Researcher: The target is ADP-ribosyl cyclase/cyclic ADP-ribose hydrolase from Asteraceae.

Target sequence: MASTSLPSCSTSASSSQVWNYDVYLSFRGRDTRYTFVDHLHAALRQRGICTFIDTESLTHGAHTARSFSKAISESRIAVVVLSKNYADSRRCLNQLAMITHMKKEIDQIVIPIYYHVDPSDVQKQTGTYEEAFLKHELINSENVEFWRKALEELNSHPGWVLNKDPYR

Starting minibinder: MKEEYLKAIEKIASKYKGYDGELLKKVLEAIVIAMFKDGDDELDFDSLEEFEKYIKKFFKILIKREKKR

Modeller: All structures and binding effects here are predictions from modelled interfaces, not measurements.

Researcher: The binder's Asp38 hydrogen-bonds to target Phe36, Tyr115 and Lys164, also forming a salt bridge with that lysine. What does p.Asp38Tyr do?

Modeller: It is predicted to leave binding about the same, so the start remains the working design. Tyrosine loses the lysine but meets target Thr35 and still bonds to Tyr115, perhaps an even trade.

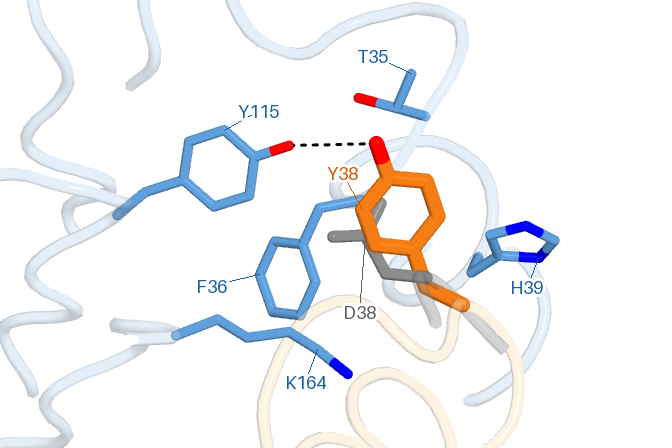
Binder p.Asp38Tyr, old side chain gray and new orange, with target Phe36, Tyr115 and Lys164 in blue. The close-ups each come from a single predicted structure, whose polar contacts are dashed; the description keeps to bonds found in a majority of the models.

Researcher: And p.Asp40Asn, at a loop residue grazing target Leu162 and Lys164?

Modeller: Predicted stability holds level, and it is not kept. Asparagine also stays at the fringe, where its lack of charge seems unimportant.

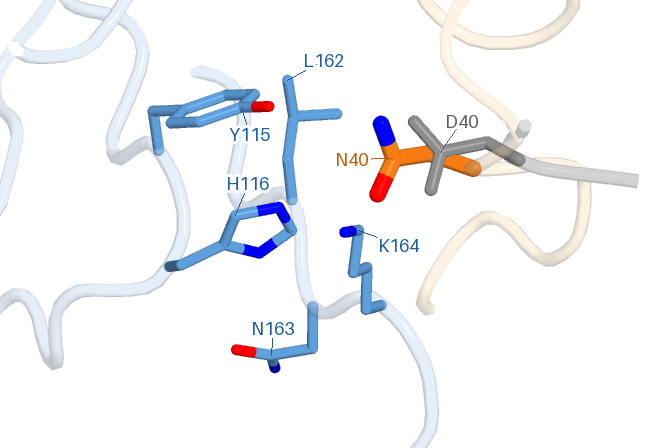
Binder p.Asp40Asn near target His116, Leu162 and Lys164.

Researcher: What about p.Ala30Val/p.Asp38Met/p.Tyr54Ile? On the target, alanine touches Ala43 and Leu44, aspartate makes those polar links, and tyrosine bonds to the Gly159 and Trp160 backbone.

Modeller: Little change in binding is predicted, so the working design stands. Valine reaches target Arg47, while the other two trade hydrogen bonds for packing alone. Gains may offset losses.

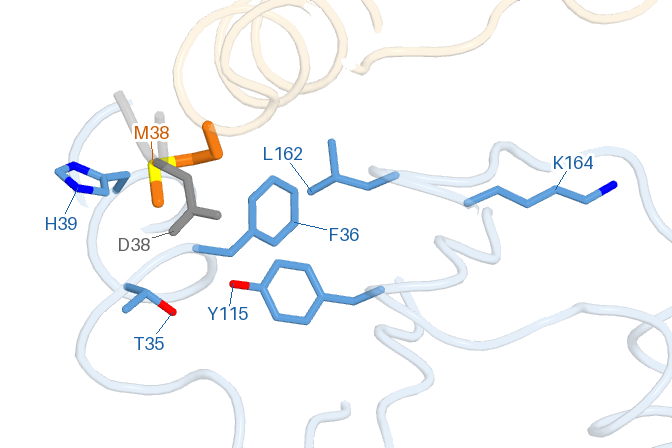
Binder p.Asp38Met beside target Thr35, Phe36 and His39.

Researcher: Does p.Asp40Ser matter, given the aspartate's faint contact with target Leu162 and Lys164?

Modeller: It is predicted to be neutral and is left out. Serine only brushes the leucine, probably too short to contribute.

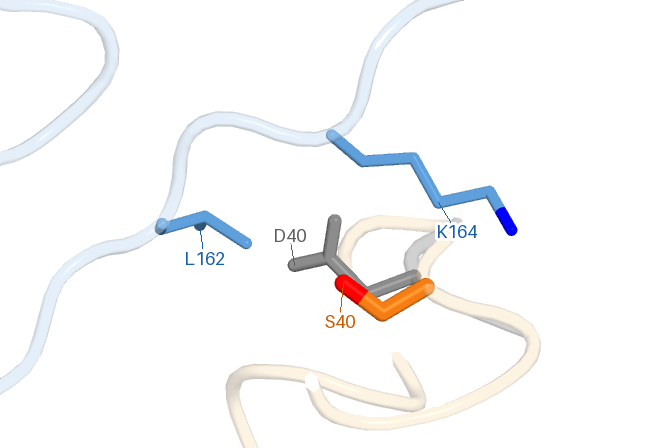
Binder p.Asp40Ser near target Leu162 and Lys164.

Researcher: Suppose it comes within p.Lys37Glu/p.Asp40Ser/p.Leu62Ile, where the lysine rests on target His39 and the leucine on target Ile109?

Modeller: Modelled stability is similar, and none is retained. Glutamate's backbone bonds to the histidine, possibly balancing looser contact with target Ile109 and Trp160.

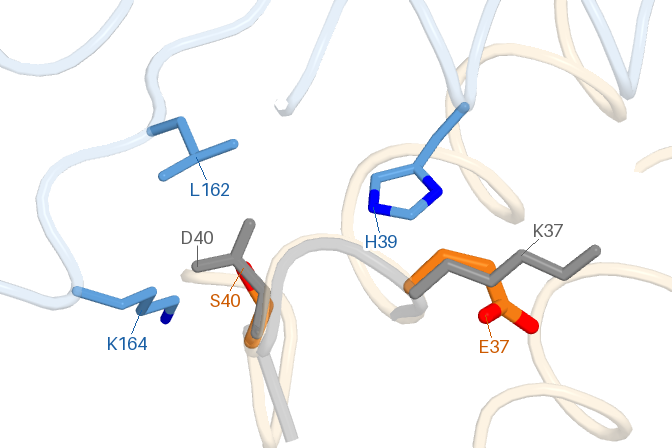
Binder p.Lys37Glu/p.Asp40Ser with target His39, Leu162 and Lys164.

Researcher: In helix 3, p.Tyr54Phe removes the hydroxyl from a ring that bonds to the backbone of target Gly159 and Trp160. What follows?

Modeller: It is predicted to stabilize the complex and becomes the working design. Those bonds disappear, but the ring now covers target Pro158 as well. A wholly nonpolar ring may settle better here without a hydroxyl to accommodate.

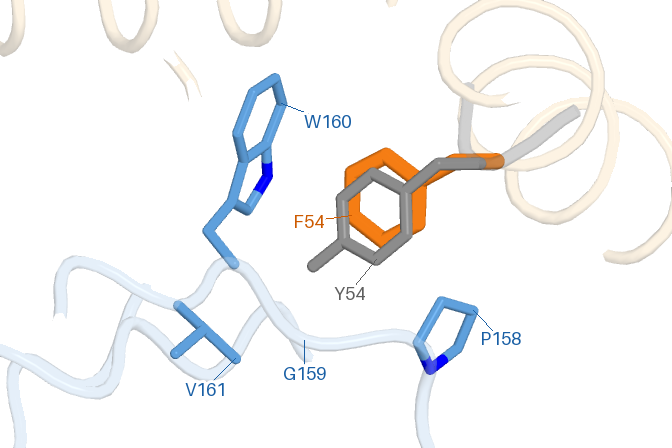
Binder p.Tyr54Phe against target Pro158, Gly159 and Trp160.

Researcher: How does p.Leu28Arg/p.Ile33Pro/p.Ile61Phe fare? The old residues touch target Trp160, Ala43 and Pro158, respectively.

Modeller: It is predicted to diminish binding greatly and is discarded. No reliable binding arrangement emerges, so contacts cannot explain it. Proline may disrupt helix 2, and arginine may bring charge onto a nonpolar patch, but no substitution is isolated.

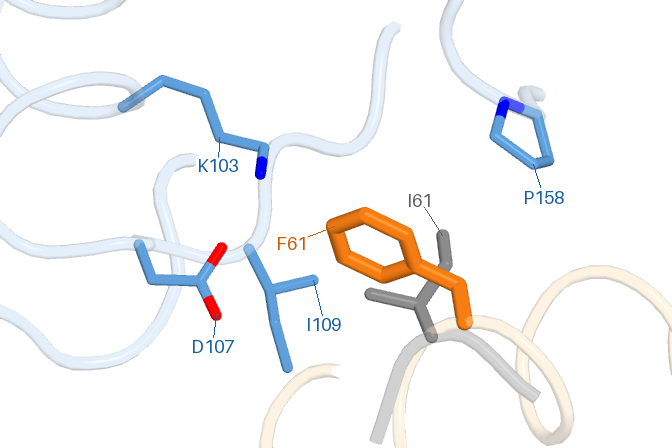
Binder p.Ile61Phe with target Ile109 and Pro158.

Researcher: And p.Leu23Met/p.Asp38Tyr/p.Phe58Tyr? On the target, leucine touches Asp22, Ile49, Arg76 and Ile77, aspartate Phe36 and Tyr115, and phenylalanine Ile111 and Pro158.

Modeller: Predicted binding hardly moves, so the working design stays. Binder Tyr58 bonds to target Trp160 and the Pro158 backbone, while methionine loses target Ile49. These effects might cancel.

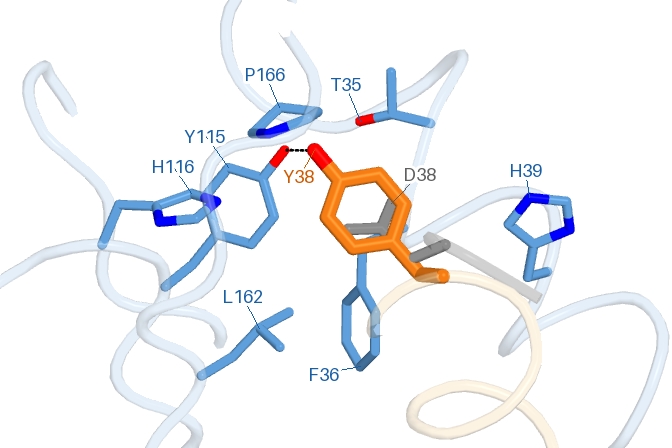
Binder p.Asp38Tyr among target Thr35, Phe36, Tyr115 and Leu162.

Researcher: Consider p.Tyr19Arg/p.Ile31Leu/p.Ala34Leu. Tyrosine bonds to target Asp22, isoleucine touches target Ile113 and Trp160, and alanine faces target Phe36, His39 and Leu40.

Modeller: This design is predicted to destabilize the complex and is dropped. Arginine loses the bond and sits near target Arg76, binder Leu31 swaps target Ile113 for Leu40, and binder Leu34 puts more bulk against the same neighbours. Charge repulsion or crowding could be responsible.

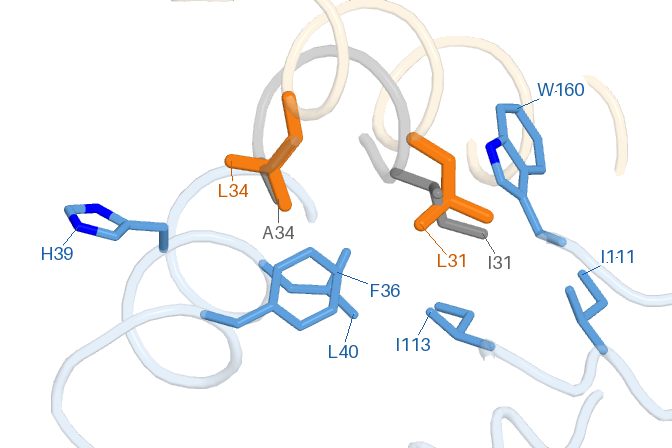
Binder p.Ile31Leu/p.Ala34Leu with target Phe36, Leu40, Ile113 and Trp160.

Researcher: What of p.Lys26Leu/p.Asp40Gln/p.Phe58Tyr? On the target, lysine lies against Arg47 and Ile49, aspartate skims His116 and Lys164, and phenylalanine meets Ile111 and Pro158.

Modeller: Together they are predicted to boost binding, giving a new working design. Leucine adds target Leu6 and removes a positive charge beside Arg47. Glutamine reaches target Leu162 and bonds to the Lys164 backbone, while tyrosine again bonds to target Pro158 and Trp160. Each could help, though the tyrosine also appears in a neutral design, and none earns sole credit.

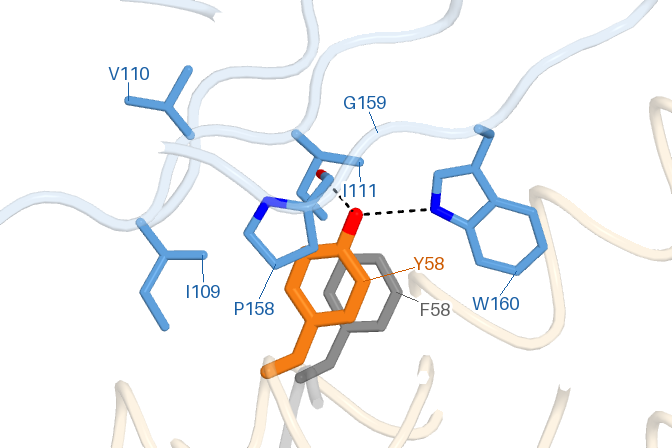
Binder p.Phe58Tyr beside target Ile111, Pro158 and Trp160.

Researcher: Binder Arg65 bonds to the backbone of target Asp107 and touches Ile109. What happens with p.Arg65His?

Modeller: Expected stability is much the same, and arginine stays. Histidine merely rests against target Asp107, but binder Arg69 gains a salt bridge there, perhaps compensating.

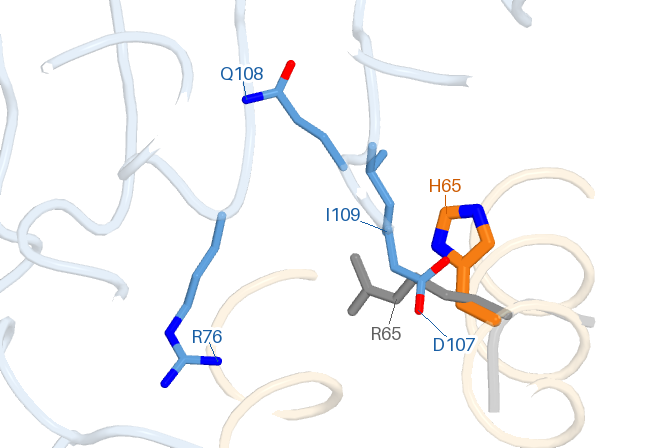
Binder p.Arg65His near target Asp107 and Ile109.

Researcher: And p.Tyr19Lys/p.Asp44Ser/p.Phe54Asn? On the target, tyrosine engages Leu6, Pro7, Asp22 and Arg76, aspartate grazes Val161, and phenylalanine covers Pro158 through Trp160.

Modeller: The combination is predicted to diminish binding and is set aside. Serine gains a backbone bond to target Val161, but lysine finds no lasting partner and asparagine only bonds to target Gly159. Losing the packing of two rings probably outweighs the new bonds.

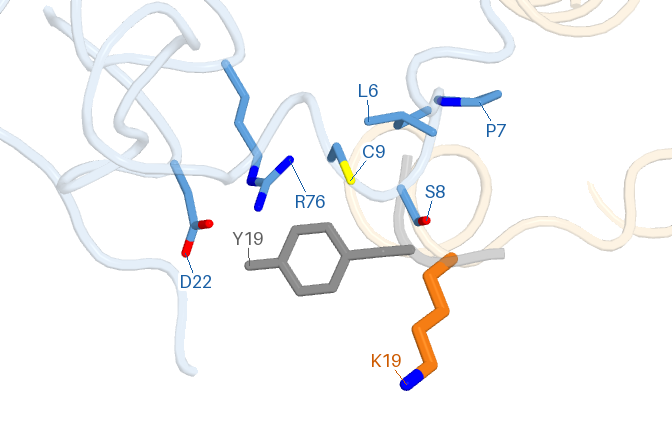
Binder p.Tyr19Lys with target Leu6, Pro7, Asp22 and Arg76.

Researcher: How about p.Val32Arg, where valine touches target Trp160?

Modeller: No real shift in binding is predicted, and valine remains. Arginine makes no persistent target contact, suggesting this position is dispensable.

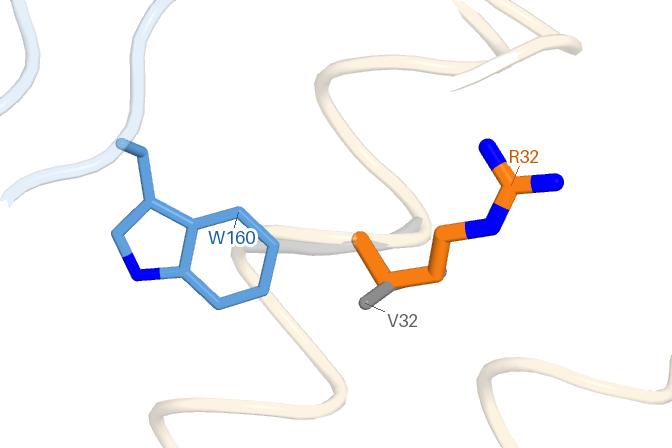
Binder p.Val32Arg near target Trp160.

Researcher: Binder Glu22 only skims target Thr4 and Leu6. What does p.Glu22Leu bring?

Modeller: The complex is predicted to be about as stable, so it is not adopted. Leucine settles against target Leu6, probably too peripheral a contact to matter.

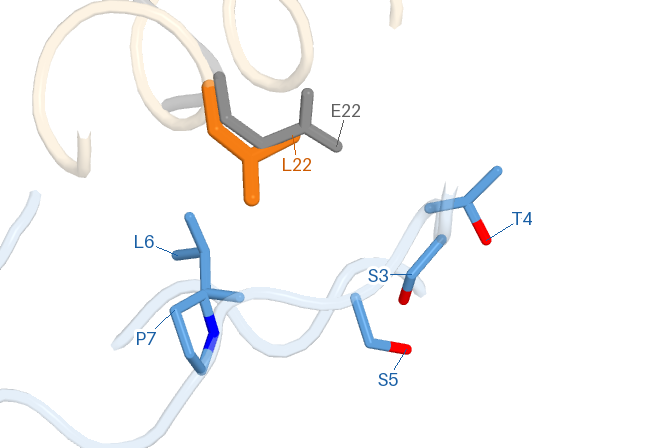
Binder p.Glu22Leu beside target Thr4 and Leu6.

Researcher: Take p.Phe54Met/p.Lys57Arg/p.Arg65Asp. On the target, phenylalanine spans Pro158 through Trp160, lysine touches Pro158, and arginine holds Asp107 and Ile109.

Modeller: It is predicted to destabilize the complex, leaving the working design unchanged. Methionine keeps only target Trp160, while the new arginine preserves the proline contact. Aspartate loses the backbone bond and puts an acid beside target Asp107. Reduced packing and like charges are both plausible causes.

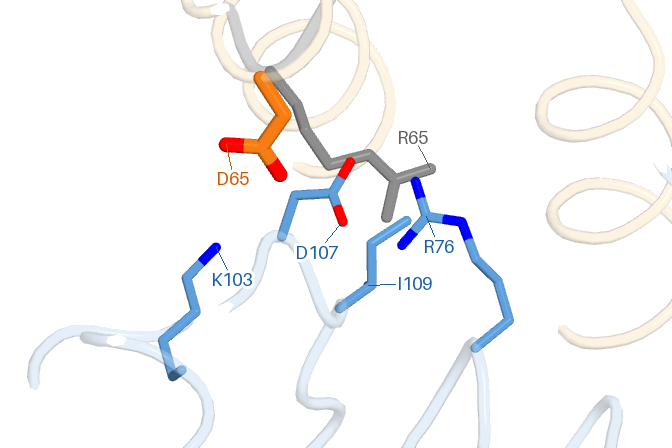
Binder p.Arg65Asp near target Asp107 and Ile109.

Researcher: What about p.Met35Phe, where methionine contacts target Phe36, Trp160 and Leu162?

Modeller: Predicted binding is level, and methionine is retained. The ring adds target Ile113 and Val161, but the binder's loop loses contacts with target Lys164, possibly cancelling the gain.

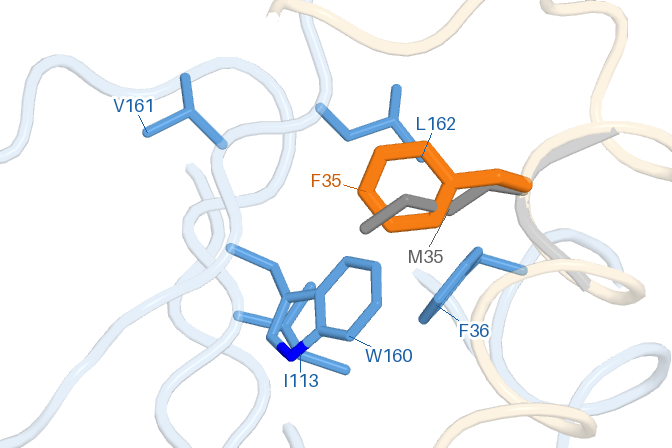
Binder p.Met35Phe among target Phe36, Ile113 and Trp160.

Researcher: And p.Asp20Asn/p.Leu26Phe/p.Asp38His? In order, the old residues form a salt bridge with target Arg76, touch target Leu6, Arg47 and Ile49, and bond to target Phe36 and Tyr115.

Modeller: Computed stability scarcely changes, so none carries forward. On the target, asparagine hydrogen-bonds to Arg76, phenylalanine adds Thr4 and Ser5, and histidine keeps the Tyr115 bond. They appear to be adequate stand-ins.

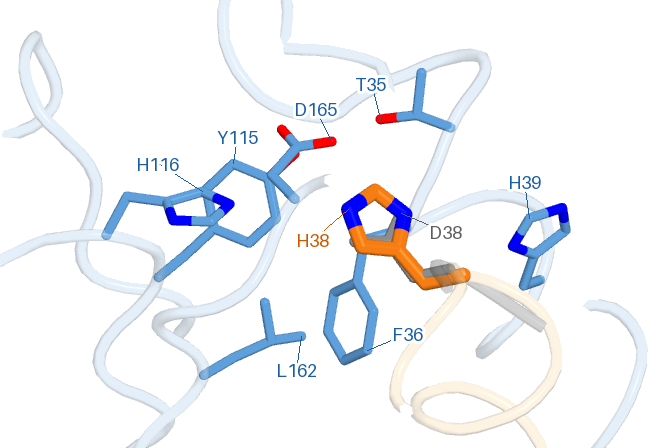
Binder p.Asp38His with target Phe36, Tyr115 and Leu162.

Researcher: How does p.Ile33Val/p.Gln40Asn/p.Asp44Gly compare? On the target, isoleucine touches Ala43, glutamine engages Leu162 and Lys164, and aspartate brushes Val161.

Modeller: It is predicted to bind similarly and is not taken up. Valine keeps its contact, glycine grazes target Arg168, and asparagine touches target Lys164 without bonding. The glutamine's hydrogen bond therefore seems inessential.

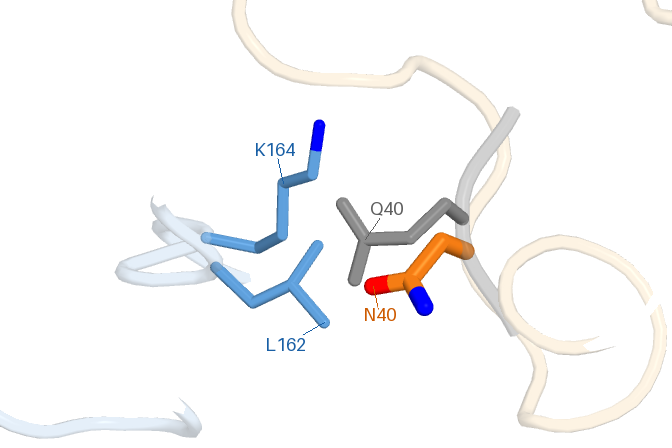
Binder p.Gln40Asn beside target Leu162 and Lys164.

Researcher: What does p.Ile31Leu do alone, with isoleucine against target Ile111, Ile113 and Trp160?

Modeller: Its predicted effect is negligible, and isoleucine stays. Leucine keeps those partners and adds target Leu40. This tolerance hints that the earlier loss involving it comes from the accompanying substitutions at binder positions 19 or 34.

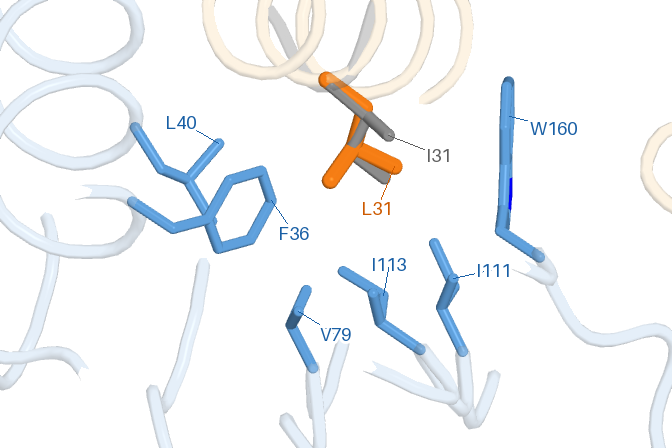
Binder p.Ile31Leu among target Leu40, Ile111, Ile113 and Trp160.

Researcher: Which design is best overall?

Modeller: The one carrying p.Lys26Leu/p.Asp40Gln/p.Tyr54Phe/p.Phe58Tyr, which is predicted to boost binding over the start and has a confidently modelled interface.

Final sequence: MKEEYLKAIEKIASKYKGYDGELLKLVLEAIVIAMFKDGQDELDFDSLEEFEKFIKKYFKILIKREKKR

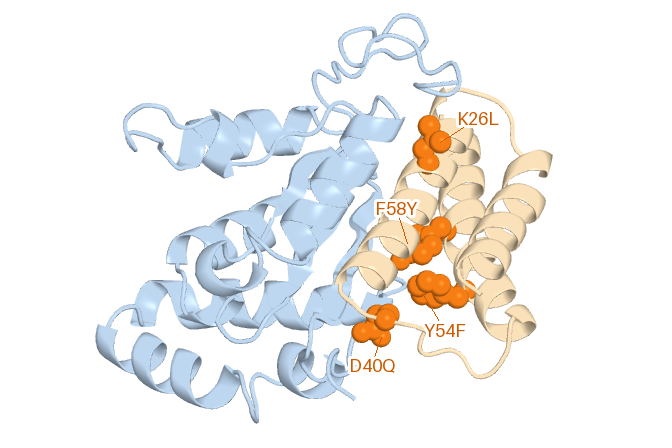
The final complex, target pale blue and binder pale orange, with side chains that differ from the start as orange spheres.

Researcher: What does this target want from a binder?

Modeller: The predictions favor nonpolar cover around target Trp160, supplied by binder Leu28, Ile31, Met35, Phe51, Phe54 and Ile55. Phenylalanine at 54 is the only individually isolated gain, while 31 accepts leucine and 35 phenylalanine. Along helix 2, binder Leu23, Val27, Ala30 and Ala34 extend the nonpolar face.

Binder Leu26, Gln40 and Tyr58 are favored as a set, adding packing and hydrogen bonds. At the edges, binder Tyr19 meets target Asp22, and binder Asp20, Glu29 and Asp41 pair with positive target side chains. Binder positions 38 and 40 tolerate variety, and extra contacts alone often bring no predicted gain.

The cautions are less certain because they come from combined substitutions. The predictions favor keeping the binder's rings at 19 and 54, and avoiding positive charge at 19 or 28, proline within helix 2, bulk at 34 and an acid at 65.